Nanobody design against a PepSY-like protein from Arsenicibacter rosenii

The target is the beta-lactamase-inhibitor-like PepSY-like domain-containing protein of Arsenicibacter rosenii, or possibly one domain of it.

Target sequence: MPQFLEQFIEEDEVNNSEVERLNQANTAMLPASIEHLPKETIKFISQKNILADDIYTADEELTIVFYNHGKKHIVDFYPNGEIAFVIKDGNNFKTWDLNEETFYDTLINNVE

Starting nanobody, numbered sequentially like the target: EVQLVESGGGLVQAGGSLRLSCVASGIRLPRFYLAWYRQPPGNERDWVATIKDGEIKYADSVKGRFTVSRDNAKNTLYLQMNSLEPEDTATYYCWDGLLEIWGQGTLVTVSS

Predicted complex (target, then binder):
Amino acid sequence: MPQFLEQFIEEDEVNNSEVERLNQANTAMLPASIEHLPKETIKFISQKNILADDIYTADEELTIVFYNHGKKHIVDFYPNGEIAFVIKDGNNFKTWDLNEETFYDTLINNVE
Amino acid sequence: EVQLVESGGGLVQAGGSLRLSCVASGIRLPRFYLAWYRQPPGNERDWVATIKDGEIKYADSVKGRFTVSRDNAKNTLYLQMNSLEPEDTATYYCWDGLLEIWGQGTLVTVSS
Repeated sequence: MPQFLEQFIEEDEVNNSEVERLNQANTAMLPASIEHLPKETIKFISQKNILADDIYTADEELTIVFYNHGKKHIVDFYPNGEIAFVIKDGNNFKTWDLNEETFYDTLINNVE
Repeated sequence: EVQLVESGGGLVQAGGSLRLSCVASGIRLPRFYLAWYRQPPGNERDWVATIKDGEIKYADSVKGRFTVSRDNAKNTLYLQMNSLEPEDTATYYCWDGLLEIWGQGTLVTVSS
């Protein structure tokens, strides 16, 4: 089990299948500055009783999809250290270009 | 604004080739779930090809003649169409499966 999961989560609070999917998808070559943030995303949404709908890897990108209040949330992690965050509400989009410094505050302020 | 923009359509003789492009704006295109569809005049929109999670699939009618590729540096999805037939005449659309959005379409006309 990854170190940060053992430090912050009782076993009942983490969906083991999501962690396994993330560990399998963790072949993505993310830079050290953000490599821990996908697991932090799973931890963050779990504290809100949200399960990831999907976790993908393609072309060394890692994508986490979840739904909250009927809105689709997408977090994309790129090999160059950039992070894209999107909230889709019907045909309306809110988008952010994030980095390791802005990641947590943006999620906290925009995920209800 | 998040949108997909296709280009590269035009008039071509049977047996010819065209390459279509789909460029995303407002977000980076390197999405794992992208597709090409086409709508022949007066008909419903038909599936052509999909890239999903690193896997590429083609409709039987285009297999061997059409090739999908992606250039992440240019934020672009391509459809290379070879050995074109009059039955390939259609408006071609790209689709993003994460954002669930369509492009505006580009017209391909194949003359005999």

Every structure and outcome here is a computed prediction, untested by experiment.

1. Problem: Is the mutant with R31G and L34E, both in CDR1, predicted to bind worse than the starting design, our first baseline? Solution: No, about equally, so the baseline stays. Binder R31 only grazes target E61 and Y78, and L34 has no steady contact; neither new residue makes one. The pose shifts, bringing binder L29 against target I74 and V86 and binder P30 against target D76, but breaking framework R70's salt bridge to target D59. These changes may offset each other.

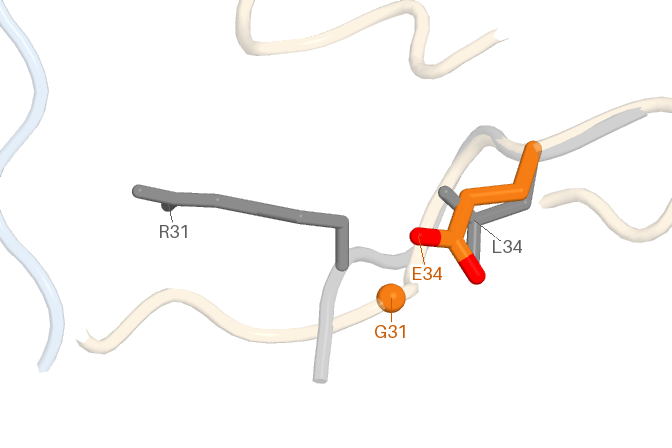
R31G and L34E, with the old binder laid onto the new pose, old side chains gray, new ones orange, and target residues (blue in other close-ups) too distant to draw. Dashes in these pictures mark polar contacts in a single prediction; a bond that most other predictions lack is treated as absent in the text.

2. Problem: Give a verdict on G26P in CDR1 with L99I in CDR3: tighter, looser or the same predicted binding? Solution: The same, and neither is kept. Isoleucine, similar to leucine in size and hydrophobicity, preserves the packing on target F93. Proline loses glycine's faint touch on target T95. Binder D53 gains contacts with target Y56 and A58, while binder I27 leaves target V86.

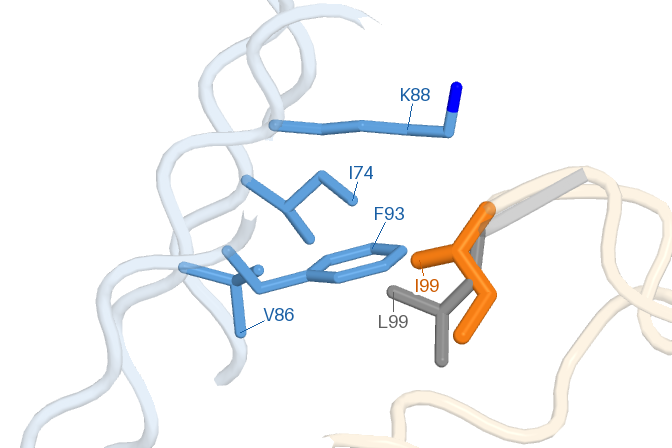
L99I beside target I74, V86, K88 and F93.

3. Problem: Are R28Q and R31M in CDR1, with L98Y and L99V in CDR3, neutral for predicted binding? Solution: No, they are very detrimental. The mutant has no reliable pose, so only the old contacts offer clues. Binder R28 lies against target Y78 and pairs with target E82, a salt bridge glutamine cannot make. Tyrosine may also crowd binder L98's site on target Y56 and I74.

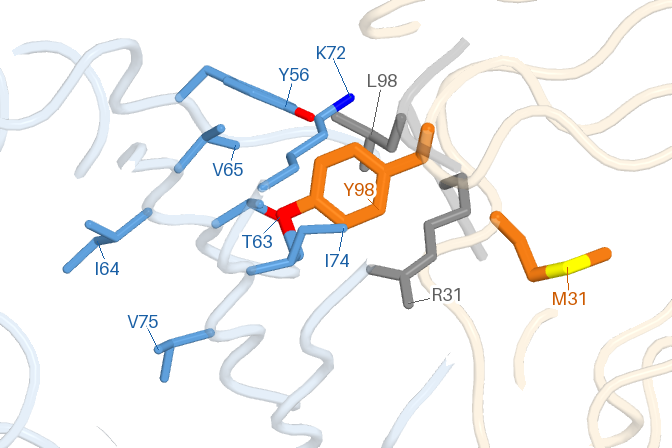
L98Y and R31M near target Y56, T63, K72 and I74.

4. Problem: How does F32Y in CDR1, with L99T and I101T in CDR3, compare with the baseline in predicted affinity? Solution: It falls far short, with no convincing pose. Binder L99 and I101 both rest on target F93, and smaller, more polar threonines would plausibly cover that ring poorly. F32Y retains the aromatic ring that meets target Y56, though its own effect cannot be separated here.

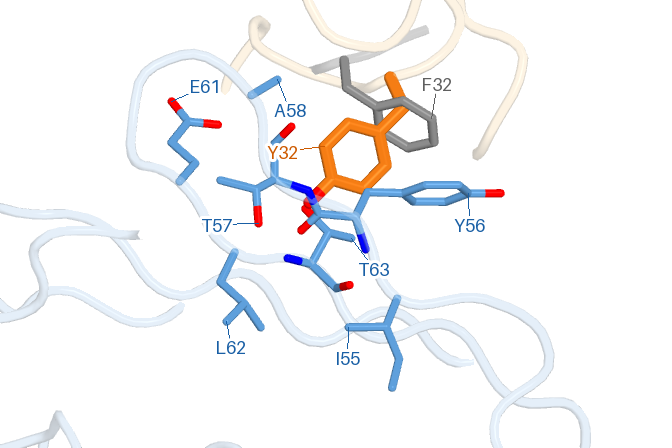
F32Y laid onto the earlier pose, near target Y56, A58, E61 and T63.

5. Problem: Would P30H and F32I in CDR1, with L98D in CDR3, be expected to raise or lower binding? Solution: Lower it, most likely, and the pose is uncertain. Binder P30 only brushes target E61, but F32 and L98 both lean on target Y56. Losing the ring at one position and putting a charge near hydrophobic target I74 at the other could undermine that patch.

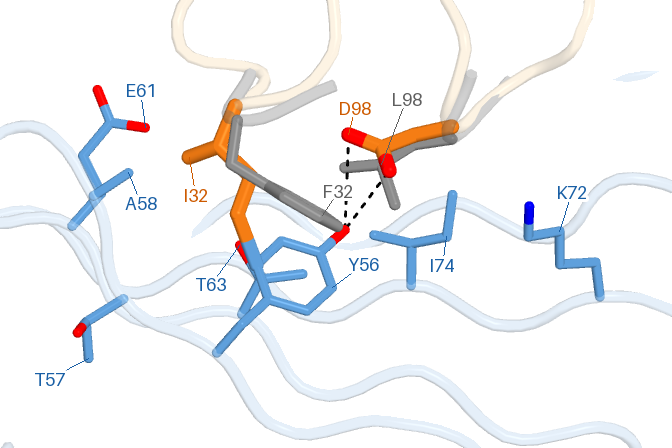
F32I and L98D near target Y56, T63, K72 and I74.

6. Problem: Does combining R28N and F32L in CDR1 with L98K and L99F in CDR3 enhance predicted affinity? Solution: No, it is greatly diminished, and no dependable pose emerges. All four alter contacting residues. Asparagine lacks the charge to pair with target E82, leucine offers target Y56 no ring, lysine brings charge toward target I74, and phenylalanine adds bulk at target F93. Any could contribute.

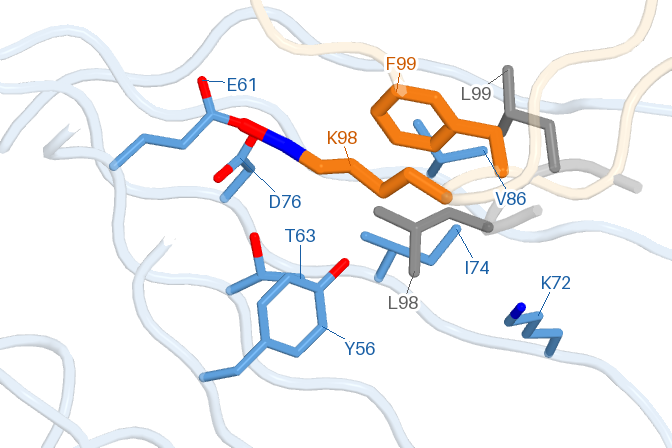
L98K and L99F near target Y56, K72, I74 and V86.

7. Problem: Is the mutant with R31K in CDR1, plus L98R and I101L in CDR3, predicted to bind worse? Solution: Yes, worse, without a trustworthy pose. R31K and I101L are chemically mild, although the latter reshapes a contact with target F93. L98R is the likelier problem, placing positive charge where leucine packs on target I74 and its backbone bonds to target K72.

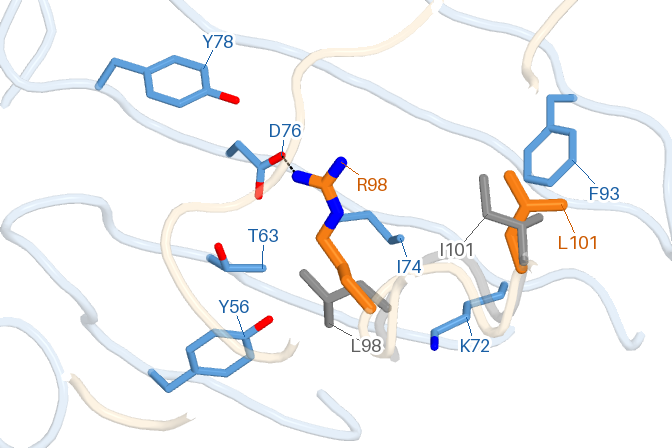
L98R and I101L near target Y56, K72, I74 and F93.

8. Problem: Give a verdict on R31S and F32Y in CDR1 with D53G in CDR2: tighter, looser or the same predicted binding? Solution: Tighter, and all three enter the baseline. Serine hydrogen-bonds to target E61, which arginine only grazed. Tyrosine keeps the packing on target Y56 and adds A58, while position 53 remains marginal. The two CDR1 contacts plausibly share the gain. Since F32Y is acceptable here, the threonines become the stronger suspects in mutant 4.

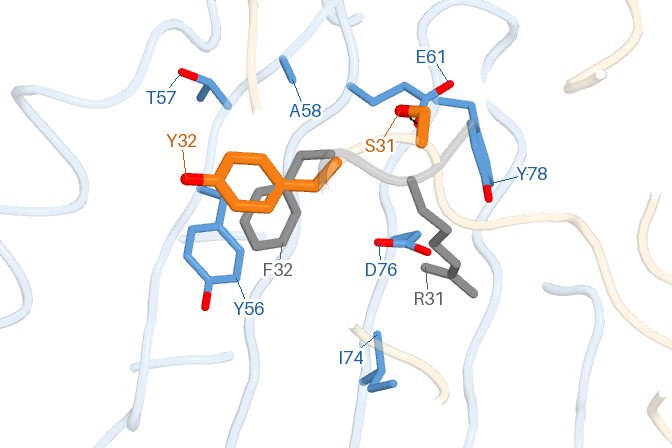
R31S and F32Y near target Y56, A58 and E61.

9. Problem: Are P30S and L34Q in CDR1, with K52D and G54S in CDR2, neutral for predicted binding? Solution: No, they are beneficial, and all four are carried forward. Binder D52 packs against and hydrogen-bonds to target Y56, where lysine had no steady contact. Binder S30 and S54 touch only lightly, and Q34 has no lasting contact. Binder S31 now rests on target A58 and D59 and hydrogen-bonds to the latter. These gains may outweigh binder Y32 leaving target A58 and binder L98 leaving target Y56.

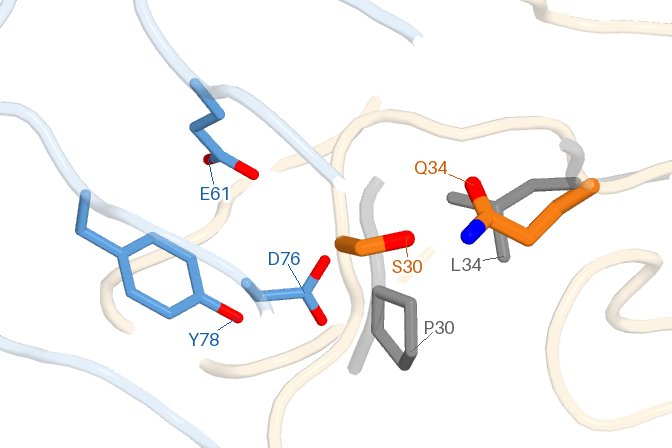
P30S and L34Q, with target E61, D76 and Y78.

10. Problem: How does D52G and S54P in CDR2, with E100R in CDR3, compare with the baseline in predicted affinity? Solution: It falls far short and cannot be placed reliably. Binder E100 forms a salt bridge with target K72, so arginine would turn attraction into repulsion. Glycine also removes the side chain meeting target Y56, and proline may constrain CDR2.

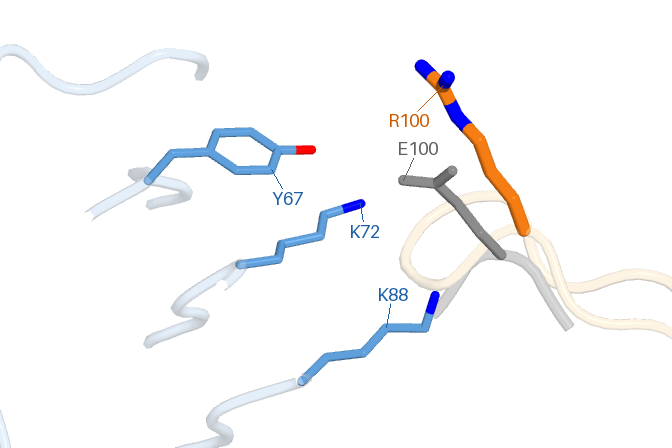
E100R laid onto the earlier pose, near target Y67, K72 and K88.

11. Problem: Would I27T in CDR1, D52F in CDR2 and L98Q in CDR3 be expected to raise or lower binding? Solution: Lower it, most likely. Binder Q98 keeps the backbone hydrogen bond to target K72 but loses leucine's packing on target T63 and I74, suggesting that the backbone alone is insufficient. Binder T27 moves from target V86 to T95, F52 hardly reaches target Y56, and S31 loses target A58 and D59. New contacts from binder R28 and L29 apparently do not compensate.

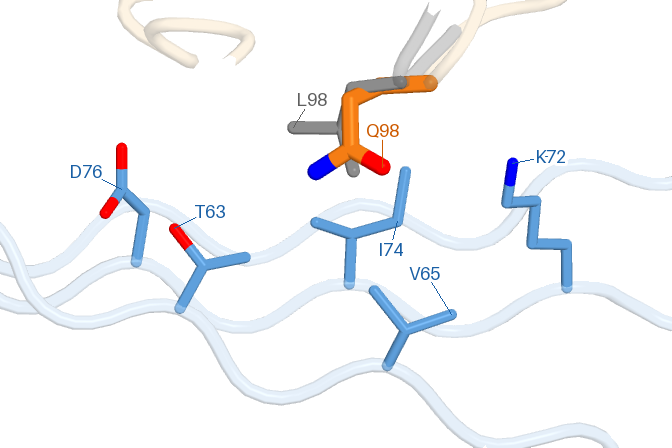
L98Q near target T63, V65, K72 and I74.

12. Problem: Do R28I and S31F in CDR1, with G97W in CDR3, enhance predicted affinity? Solution: No, it is greatly diminished, and the pose is unresolved. Isoleucine cannot form arginine's salt bridge to target E82, and phenylalanine lacks serine's hydroxyl for target D59 and E61. Tryptophan also adds considerable bulk where glycine just brushes target K72.

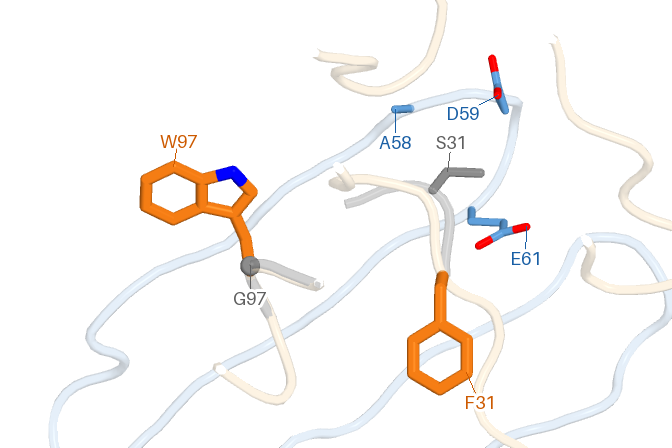
S31F and G97W laid onto the earlier pose, with target A58, D59 and E61.

13. Problem: Is the mutant with S31G in CDR1 and D52K in CDR2 predicted to bind worse? Solution: Yes, worse. Glycine retains only the backbone bond to target E61, giving up serine's packing and its other bonds to the acidic pair. Binder K52 loses hold of target Y56, as does the backbone of binder G53. Glycine was tolerated in mutant 1, but there it replaced an arginine with little contact to lose.

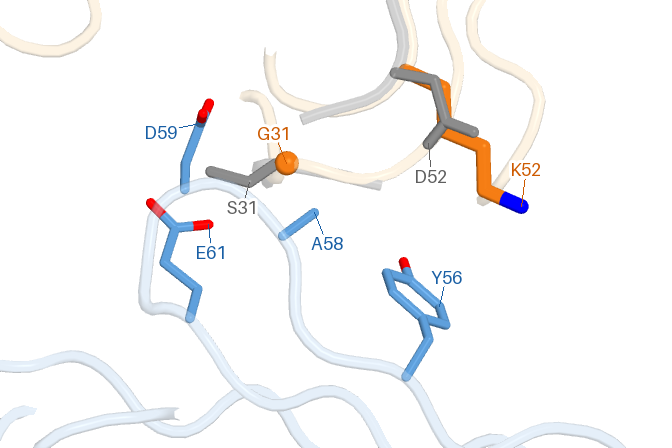
S31G and D52K near target Y56, A58, D59 and E61.

14. Problem: Give a verdict on Y33G in CDR1 with G97K in CDR3: tighter, looser or the same predicted binding? Solution: Tighter, and both join the baseline. The contacts do not explain this. Position 33 has no steady contact before or after, position 97 still only grazes target K72, and binder D52 and G53 lose their hydrogen bonds to target Y56. An indirect effect on loop shape is possible.

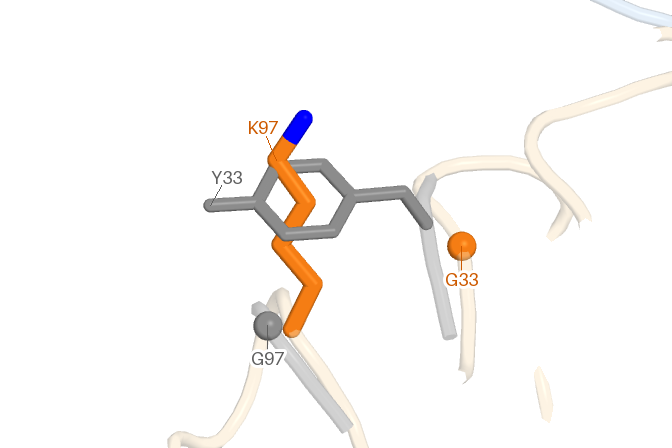
G97K and Y33G, with no target residue close enough to draw.

15. Problem: Are S31I and Y32L in CDR1, with I101Y in CDR3, neutral for predicted binding? Solution: No, they are very detrimental, leaving no credible pose. In the baseline, binder Y32 packs on target D54, Y56 and T63 and hydrogen-bonds to that aspartate, while binder S31 bonds to target D59 and E61. Both replacements remove a hydroxyl facing acidic residues. Tyrosine at 101 may also fit poorly against target F93.

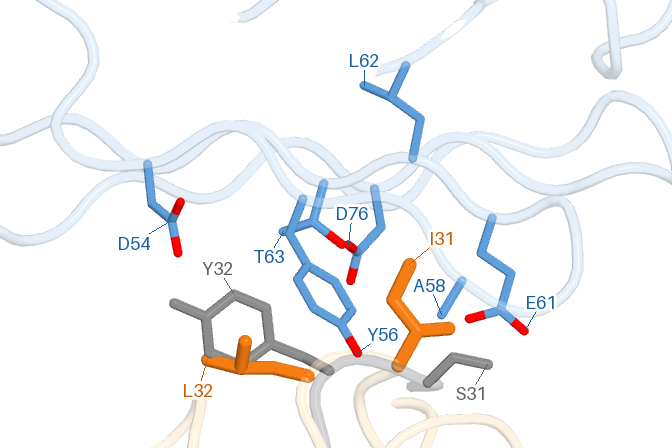
S31I and Y32L laid onto the earlier pose, near target D54, Y56, E61 and T63.

16. Problem: How does S31K in CDR1, with E55D in CDR2, compare with the baseline in predicted affinity? Solution: It matches closely, and the baseline stands. Lysine keeps the backbone bonds to target Y56 and E61 and forms a salt bridge with target D59, while framework R70 loses its own. This looks like an even trade, and suggests position 31 need not be small. Neither residue at binder position 55 has a steady contact.

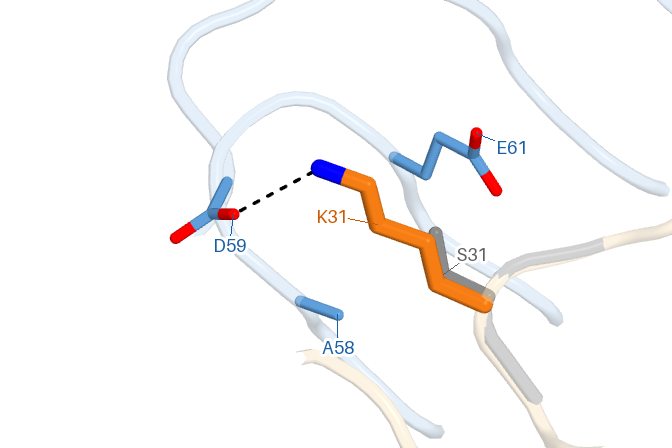
S31K beside target A58, D59 and E61.

17. Problem: Would S31K in CDR1, with L98W and E100Q in CDR3, be expected to raise or lower binding? Solution: Lower it, most likely by a large margin, and no firm pose is found. S31K was just tolerated, which points toward CDR3. Tryptophan may be too large for leucine's site on target T63 and I74, and glutamine lacks the charge that pairs with target K72.

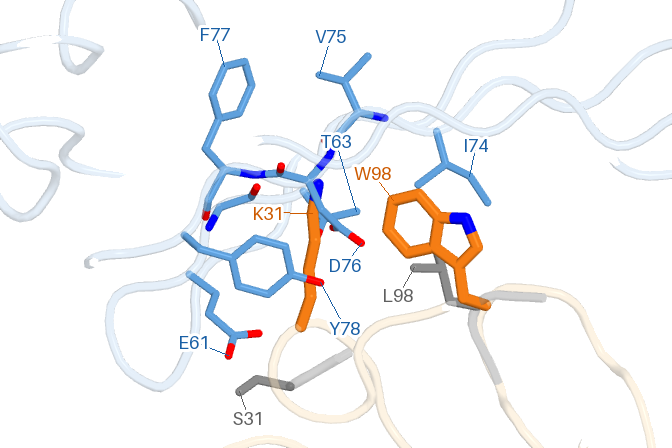
S31K and L98W laid onto the earlier pose, near target E61, T63, I74 and D76.

18. Problem: Do S31G and G33R in CDR1, D52R in CDR2 and K97D in CDR3 enhance predicted affinity? Solution: No, it is diminished. Glycine again keeps only backbone bonds. Binder R52 gains packing on target Y56, while positions 33 and 97 stay peripheral. However, binder Y32 stops packing on target D54 and T63, and binder L99 loses its backbone bond to target K88. The weaker CDR1 contacts are a plausible cause.

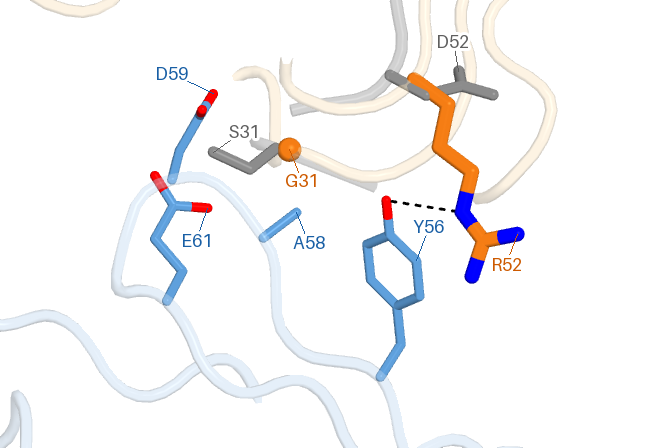
S31G and D52R near target Y56, A58, D59 and E61.

19. Problem: Is the mutant with G26N, S30A and Y32F, all in CDR1, predicted to bind worse? Solution: Yes, worse. Positions 26 and 30 touch only lightly either way. Phenylalanine keeps target Y56 but loses the hydrogen bond to target D54 and the packing on D54 and T63. Binder S31 loses bonds to target Y56 and D59, and binder L98 leaves target T63, though binder I27 gains target T95. Tyrosine's hydroxyl probably helps seat the loop, but it is not tested alone.

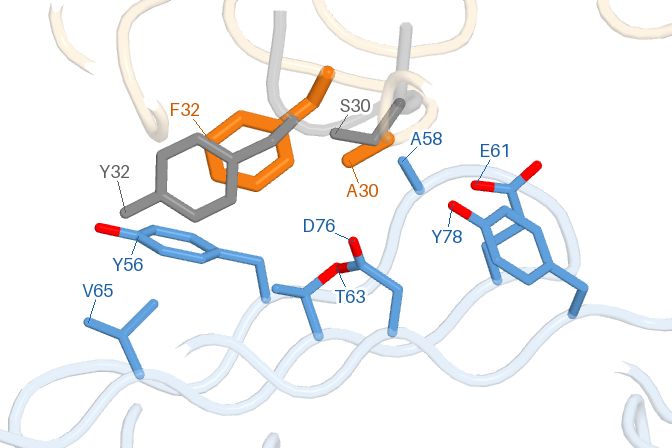
Y32F and S30A near target Y56, E61, T63 and D76.

The best design overall is mutant 14, carrying P30S, R31S, F32Y, Y33G, L34Q, K52D, D53G, G54S and G97K. It is predicted to bind far better than the starting nanobody, with moderate confidence in the modelled interface.

Final sequence: EVQLVESGGGLVQAGGSLRLSCVASGIRLSSYGQAWYRQPPGNERDWVATIDGSEIKYADSVKGRFTVSRDNAKNTLYLQMNSLEPEDTATYYCWDKLLEIWGQGTLVTVSS

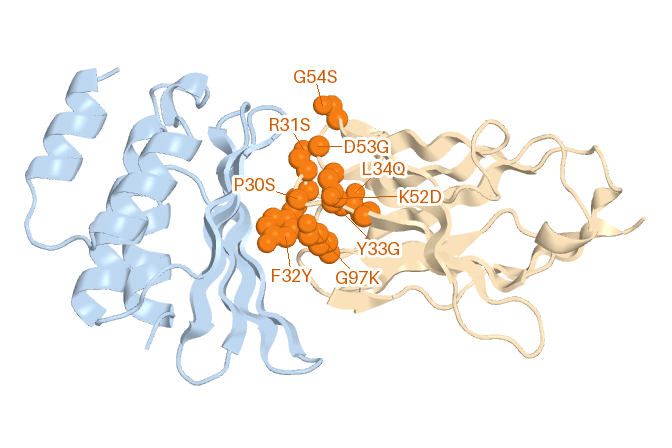
The final complex, with the target pale blue, the binder pale orange and side chains that differ from the start as orange spheres.

Against this target, the predictions favor hydrogen-bond donors and positive charges facing its acidic residues. Binder position 31 suits serine, or about equally lysine, beside target D59 and E61. Position 32 suits tyrosine, whose ring meets target Y56 and T63 and whose hydroxyl can reach target D54. Binder R28 rests on target Y78 and pairs with target E82 and D97, while framework R70 pairs with target D59.

On the target's exposed strands, the predictions favor aliphatic side chains: binder L98 on target T63 and I74, binder I27 on target V86, and binder V2, L99 and I101 around target F93, with isoleucine also tolerated at 99. Binder E100 supplies a negative charge for target K72. Binder G33 and K97 accompany a predicted gain that the contacts leave unexplained.

Because replacements always come in groups, the cautions are inferences. The predictions argue against polar, charged or aromatic replacements for L98, threonines facing target F93, and removing the charge of R28 or E100. They also argue against giving up tyrosine at 32, or exchanging serine at 31 for glycine or a hydrophobic residue.